# Mutating a minibinder against D-ribose pyranase

The binder covers a patch of loops, flanking helices and a little strand on D-ribose pyranase from Streptomyces avermitilis. This surface mixes alanines, prolines and aromatic rings with charged side chains. Every structure and binding effect described here is computed, and none is measured.

Target sequence: MKKAGILNRHLAGALAELGHGHGVLVCDAGMPIPVGPRVVDLAFRAGVPSFAEVLDGLLDELVVEGATAAREVREANPGATALLQTRFPALELVPHEELKSLSANARLIVRTGEARPYANVLLRCGVFF

Starting binder, 63 residues: QTADEIVDELEAENGPMSPAVRARLRDVVQETLDTGYYEGDPEIAVAGYEGTLQEVRALEAEQ

Structure prediction before any mutation:
């Protein structure tokens, strides 16, 4: 699988190990990180890199068959809501507490520097090609 | 610290807000306080609220 545009070697390596049905959490800087998953922490400083640019970079590399986000994003973060709804027409919404629980089962967590709240999505990997 | 106090500080640092922008920002701040979203991370909270402010201002300007 050719990885285009991702230069971070830890992230590229983590993506290469993903298989069908694996979960990938892309999260903001305020999201607690559970024990268990492999973590690639990209946060440089507050707001950098943004949730949007990391998510779009990952979507260029992944086939995603499902996406789950917190219900709370709809009221608290209109930008993330618009982004997620545009990228995932079948987006599933659950309470944030449930999203945190589900995230403990992710294979990979990619932490962004995003500071706005509830900018989190749990992706389920599909079959490449 | 209350949502009104946080919004007042944000206005002092970021300039005057329209009533609509202030109300929207206050709702977001209140939600994150109610859920403890940023508990323990005040620097992240401030950055998040400033990001929300800029986004809501931009949305208002497009209307």
């Amino acid at each position: 699988m050719k990885k285009a545009g991702i230069l971070n070697r830890h992230l590229a390596g983590a993506l290469a190990e993903l298989g069908h049905g694996h979960g990938v959490l892309v999260c903001d800087a305020g999201m607690p990180i559970p024990v268990g998953p492999r973590v690639v922490d990209l946060a440089f400083r507050a707001g950098v890199p943004s949730f949007a640019e990391v998510l779009d970079g990952l979507l260029d590399e992944l086939v995603v068959e499902g996406a789950t986000a917190a219900r709370e994003v709809r009221e608290a973060n209109p930008g993330a809501t618009a982004l997620l709804q545009t990228r995932f027409p079948a987006l599933e919404l659950v309470p944030h507490e449930e999203l945190k629980s589900l995230s403990a089962n992710a294979r990979l967590i990619v932490r962004t520097g995003e500071a706005r709240p509830y900018a989190n999505v749990l992706l389920r990997c599909g079959v490449f090609f | 610290q209350t949502a009104d106090e946080i919004v007042d500080e944000l206005e002092a640092e970021n300039g005057p807000m329209s009533p609509a922008v202030r109300a929207r920002l206050r709702d977001v701040v209140q939600e994150t306080l109610d859920t403890g979203y940023y508990e323990g991370d005040p620097e992240i909270a401030v950055a998040g609220y400033e990001g929300t402010l800029q986004e809501v201002r931009a949305l208002e300007a497009e209307q």

Mutations are always in the binder. Each mutant is built on the best design so far and compared with it.

## Glu31 to Ser, Thr32 to Ser and Glu39 to Phe

In the binder's second helix, Glu31 rests against target Tyr118 and Thr32 against target Pro117, while loop residue Glu39 has no lasting contact. How do these mutations change predicted affinity?

Prediction: It falls sharply. Ser31 and Phe39 make no stable contact, Ser32 only grazes Pro117, and binder Leu59 leaves target Pro78. The serines may be too small to preserve the packing, though no mutation can be singled out.

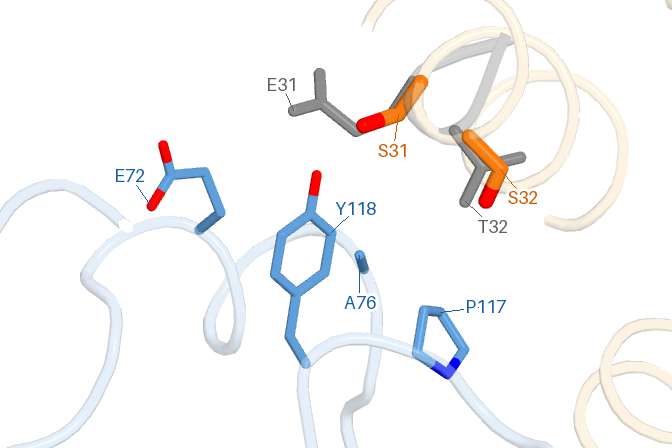
Glu31 to Ser and Thr32 to Ser near target Pro117 and Tyr118, with old side chains gray, new ones orange and target residues blue. Dashes in these pictures mark polar contacts in a single prediction; the text counts only contacts that most of the models share.

## Glu55 to Tyr

Glu55, in the third helix, forms a salt bridge with target Arg116 and a hydrogen bond to the backbone of target Gly79. Does tyrosine strengthen or weaken the complex?

Prediction: It does neither appreciably, and is not kept. Tyr55 lies against target Pro78 and Gly79, while binder Leu59 loses Pro78. The ring's packing may offset the lost interactions.

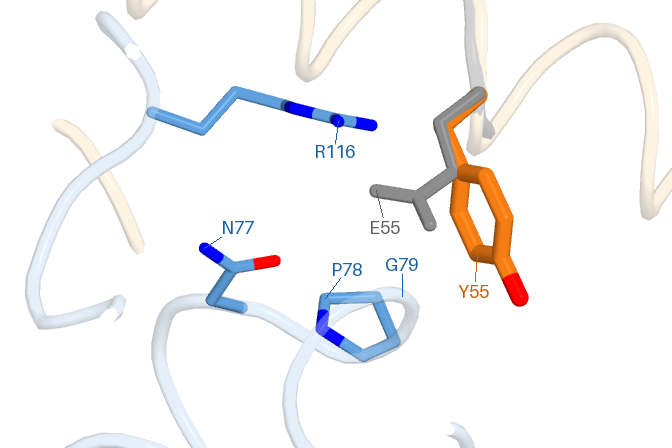
Glu55 to Tyr beside target Pro78, Gly79 and Arg116.

## Thr32 to Val, Tyr37 to Asn and Thr52 to Asp

Loop residue Tyr37 hydrogen-bonds to the target's Asp28, Asn120 and Tyr118 backbone, and also touches its Gly30, His96 and Pro117. Thr32 meets Pro117 too, and third-helix Thr52 brushes target Arg116 and Pro117. What are these mutations likely to do to binding?

Prediction: Likely diminish it greatly. No reliable bound arrangement emerges. Losing the well-connected tyrosine is a plausible cause, but the other mutations may contribute.

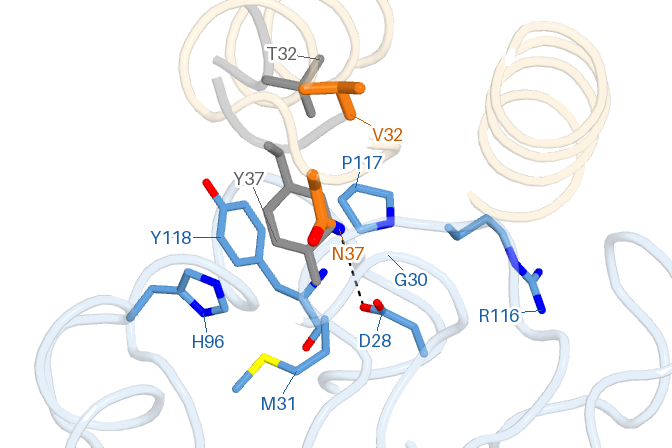
Tyr37 to Asn and Thr32 to Val near target Asp28, His96, Pro117 and Tyr118.

## Thr2 to Ser, Pro16 to Glu and Glu31 to Ser

Thr2 and Pro16 sit in loops without lasting target contact, whereas Glu31 touches target Tyr118. How does predicted affinity respond?

Prediction: It drops steeply, and the binder's placement becomes uncertain. Both mutants carrying Ser31 fare badly, which casts suspicion on it without isolating it.

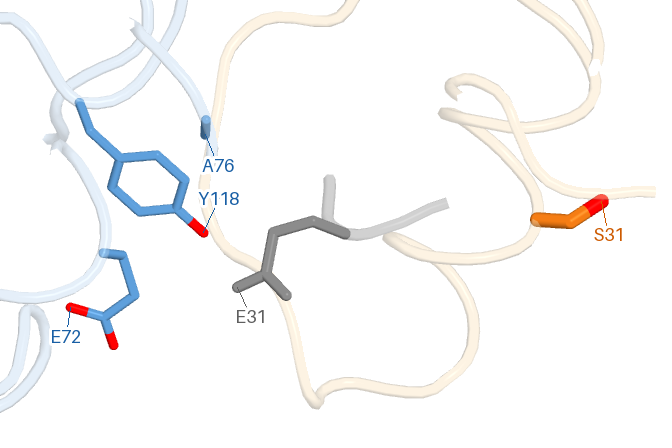
Glu31 to Ser, overlaid on the earlier design's pose, near target Glu72, Ala76 and Tyr118.

## Gly51 to Asn

Gly51, in the third helix, just reaches target Arg116. Does asparagine make the complex stronger or weaker?

Prediction: Modelled strength is about the same, so glycine stays. Asn51 leans on Arg116, suggesting room for a side chain but little reward for this one.

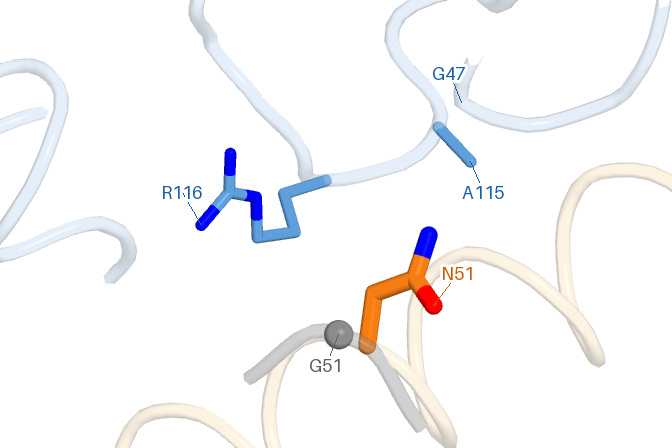
Gly51 to Asn beside target Ala115 and Arg116.

## Glu55 to Arg

Glu55 pairs with target Arg116 and bonds to target Gly79. What is reversing its charge likely to do to binding?

Prediction: Likely reduce it severely, leaving no dependable pose. Since tyrosine gives up the salt bridge harmlessly, repulsion from Arg116 is a likelier explanation than the missing bridge.

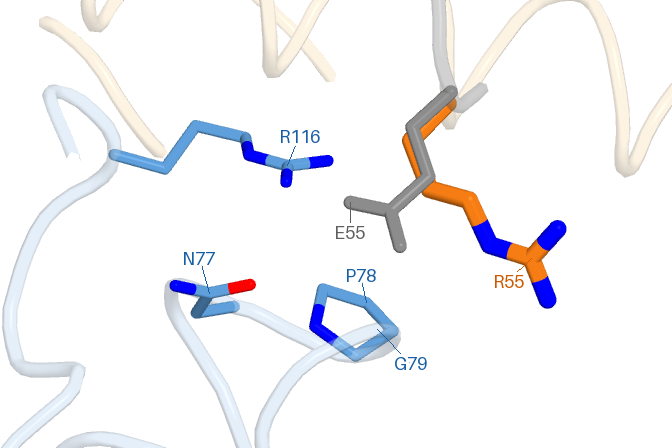
Glu55 to Arg near target Gly79 and Arg116.

## Arg24 to Pro, Thr32 to Phe and Tyr37 to Gln

Arg24, in the second helix, hydrogen-bonds to the backbone of target Glu75. Thr32 touches target Pro117, and Tyr37 reaches target Asp28 and Asn120. What happens to predicted affinity?

Prediction: It falls a long way, and the binder cannot be placed with confidence. Proline may disrupt the helix, phenylalanine may crowd Pro117, and glutamine lacks the tyrosine ring. Their effects cannot be separated.

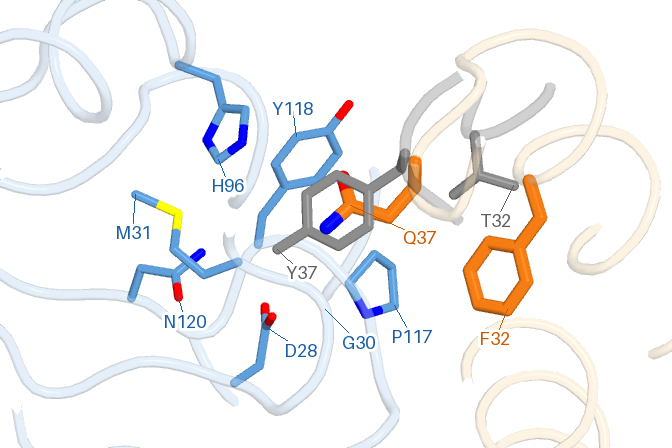
Tyr37 to Gln and Thr32 to Phe near target Asp28, Pro117, Tyr118 and Asn120.

## Gly48 to Ser

Gly48, in the third helix, lightly touches target Ala115 and Arg116. Does serine strengthen or weaken the complex?

Prediction: It greatly weakens the modelled complex, and no trustworthy pose remains. The helix may pass too close to this target loop to admit even a small side chain.

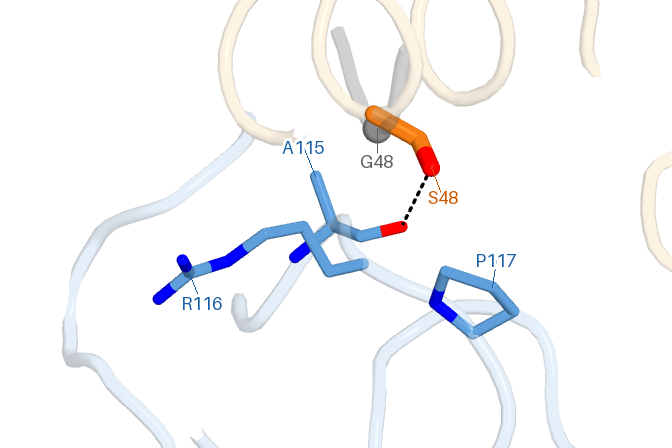
Gly48 to Ser beside target Ala115, Arg116 and Pro117.

## Ala47 to Trp

Neighbouring Ala47 skims target Ala46 and Ala115. What is tryptophan likely to do to binding?

Prediction: Likely diminish it. Trp47 does settle against Ala46, so the contacts alone do not explain the loss. The ring may be too bulky for this spot.

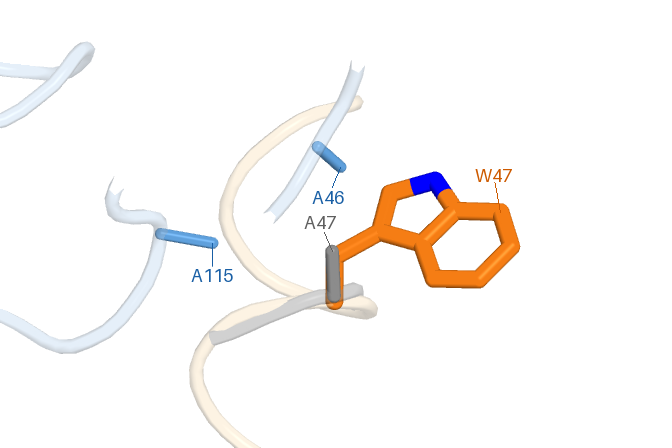
Ala47 to Trp near target Ala46 and Ala115.

## Asp27 to Arg

Asp27, in the second helix, has no persistent target partner. How does arginine change predicted affinity?

Prediction: It rises, making this the best design so far. Arg27 forms a salt bridge with target Glu75, which binder Arg24 and Val28 now also press against. Arg24 gains a hydrogen bond to the backbone of target Arg74, while Thr32 loses its packing with target Pro117. Removing a negative charge near Glu75 may account for much of the gain.

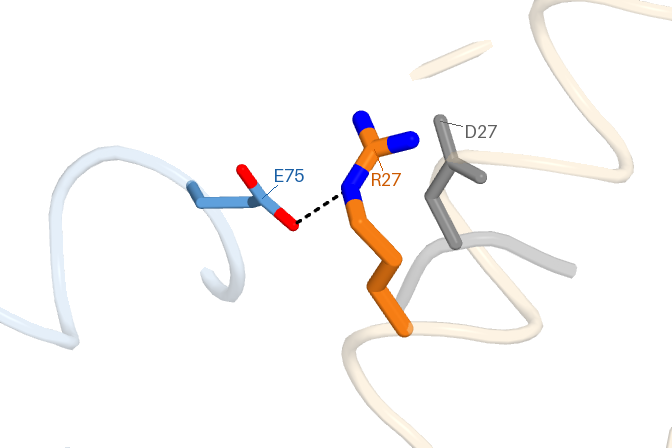
Asp27 to Arg beside target Glu75.

## Val28 to Arg, Tyr37 to Glu and Thr52 to Ala

Second-helix Val28 sits against target Glu75 and Ala76, and Thr52 now hydrogen-bonds to the Ala76 backbone. Tyr37 retains its network around target Asp28. Do these mutations strengthen or weaken the complex?

Prediction: They are expected to weaken it severely, with no convincing bound arrangement. Replacing the ring with an acid beside Asp28 is a likely contributor, though all three could matter.

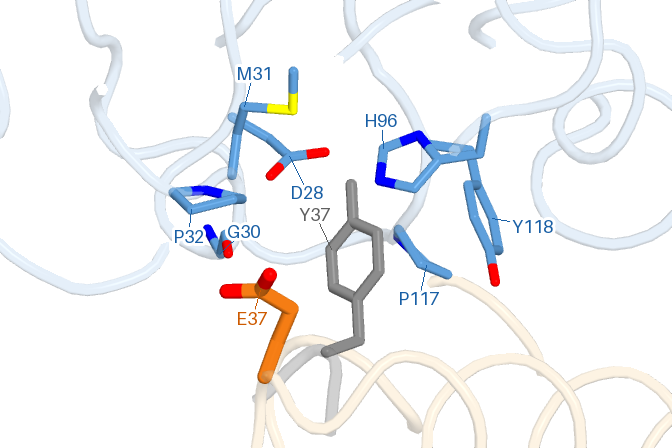
Tyr37 to Glu, overlaid on the earlier design's pose, near target Asp28, His96 and Tyr118.

## Thr35 to Asp

Thr35, late in the second helix, makes only glancing contact with target Tyr118. What is aspartate likely to do to binding?

Prediction: Likely enhance it, so Asp35 is carried forward with Arg27. It hydrogen-bonds to Tyr118, touches target His96 and bonds through its backbone to target Lys100. Binder Glu31 gains a backbone hydrogen bond to Tyr118, and Thr32 regains target Pro117. These gains apparently outweigh repulsion from nearby target Glu72 and Glu97.

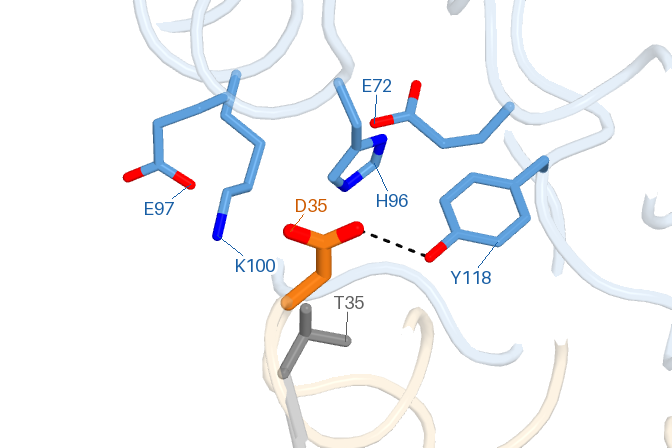
Thr35 to Asp among target Glu72, His96, Glu97, Lys100 and Tyr118.

## Tyr37 to Ile

Tyr37 keeps its hydrogen bonds and packing, here also touching target Met31 and Pro32. How does predicted affinity change with isoleucine?

Prediction: It falls. Ile37 retains only packing with target His96 and Tyr118. Binder Tyr38 loses target Gly30, and Thr32 loses a backbone bond to Tyr118. Hydrophobicity alone seems unable to replace the ring's reach and its hydroxyl.

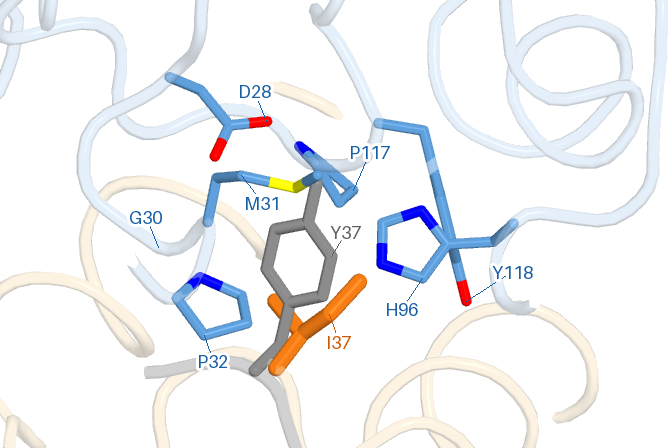
Tyr37 to Ile near target Asp28, Gly30, His96 and Tyr118.

## Glu31 to Met, Ile44 to Leu and Val56 to Phe

Glu31 touches target Tyr118 and lies near the like-charged target Glu75. In the third helix, Ile44 meets target Ala29 and Ala115, while Val56 has no regular partner. Do these mutations strengthen or weaken the complex?

Prediction: They strengthen the modelled complex, and all three are kept. Binder Met31 lies along target Glu72, Glu75 and Tyr118, Leu44 retains both alanines, and Phe56 reaches target Pro78. Binder Arg24 and Val28 stop packing against Glu75, and Thr32 loses its backbone bond to Tyr118. Reduced repulsion and added nonpolar contact could both help, but individual contributions are unknown.

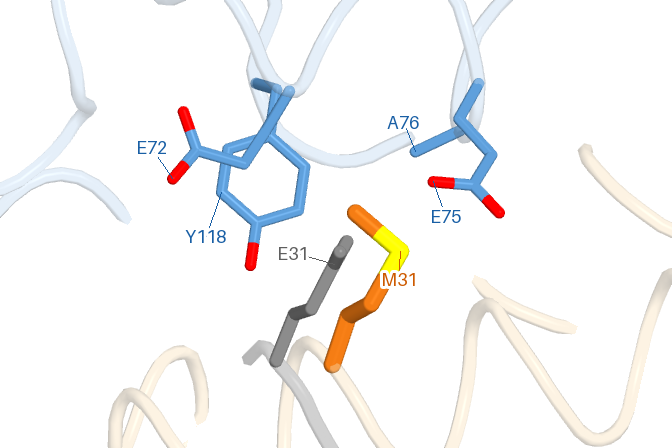
Glu31 to Met beside target Glu72, Glu75 and Tyr118.

## Ala47 to Val

Ala47 still only grazes target Ala46 and Ala115. What is valine likely to do to binding?

Prediction: Likely little, and alanine stays. Val47 contacts both more fully, and binder Arg24 and Val28 return to target Glu75. The contacts do not explain why no gain follows.

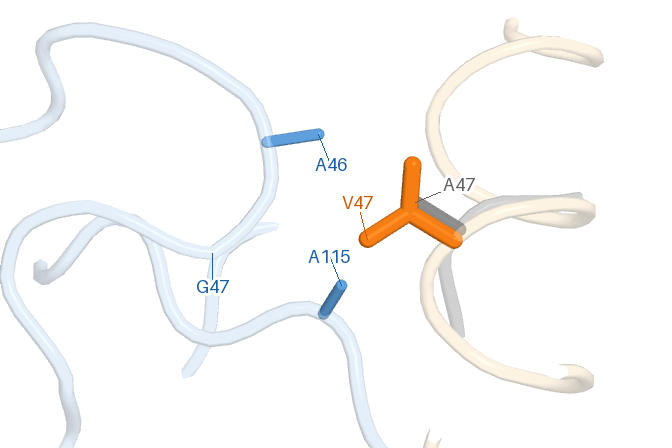
Ala47 to Val near target Ala46, Gly47 and Ala115.

## Arg27 to Leu

Arg27 lies against target Glu75 and forms a salt bridge with it. How does leucine change predicted affinity?

Prediction: It holds roughly steady, and arginine is retained. Leu27 still touches Glu75, though binder Met31 no longer does. Binder Asp35 regains target His96 and Lys100. The salt bridge appears dispensable, supporting the idea that removing aspartate is what helps.

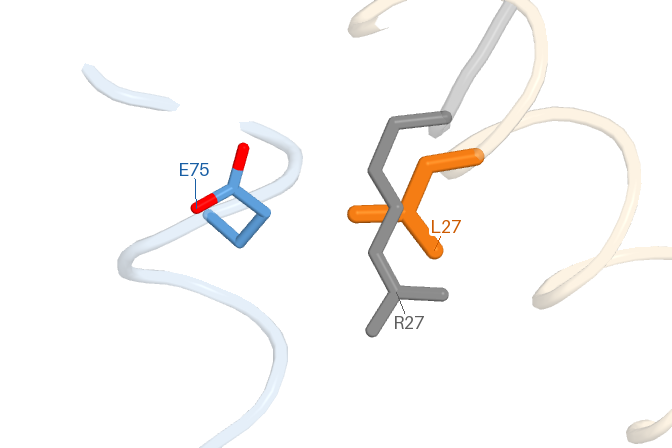
Arg27 to Leu beside target Glu75.

## What does this target want from a binder?

The overall best design carries Asp27 to Arg, Glu31 to Met, Thr35 to Asp, Ile44 to Leu and Val56 to Phe. It is predicted to bind far better than the start, with a confidently modelled interface.

Final sequence: QTADEIVDELEAENGPMSPAVRARLRRVVQMTLDDGYYEGDPELAVAGYEGTLQEFRALEAEQ

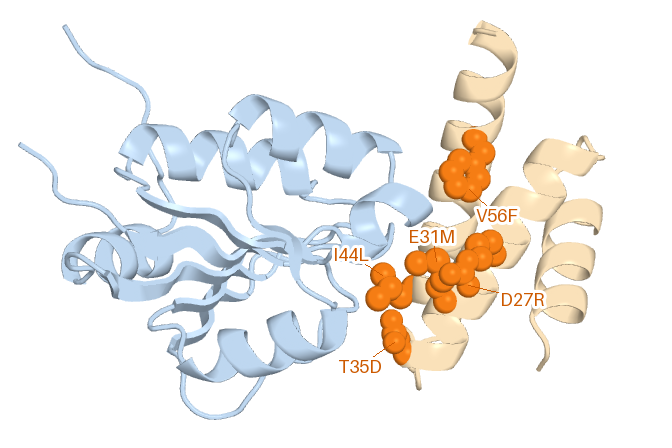
The whole final complex, with the target pale blue, the binder pale orange and side chains that differ from the start as orange spheres.

The predictions favor tyrosine at binder position 37, packed among the target's loops and hydrogen-bonded to its Asp28 and Asn120. Along the second helix, they favor arginine or leucine over aspartate at 27, facing target Glu75, and aspartate at 35, bonded to target Tyr118. Binder Met31, Leu44 and Phe56 are favored as a nonpolar group, alongside the retained packing of Val28, Thr32 and Leu59. Position 55 accepts glutamate or tyrosine.

In the third helix, the predictions favor keeping Gly48 and a small residue at 47, and avoiding arginine at 55 beside target Arg116. They also argue against replacing Tyr37 and, less certainly, against shortening position 31 to serine.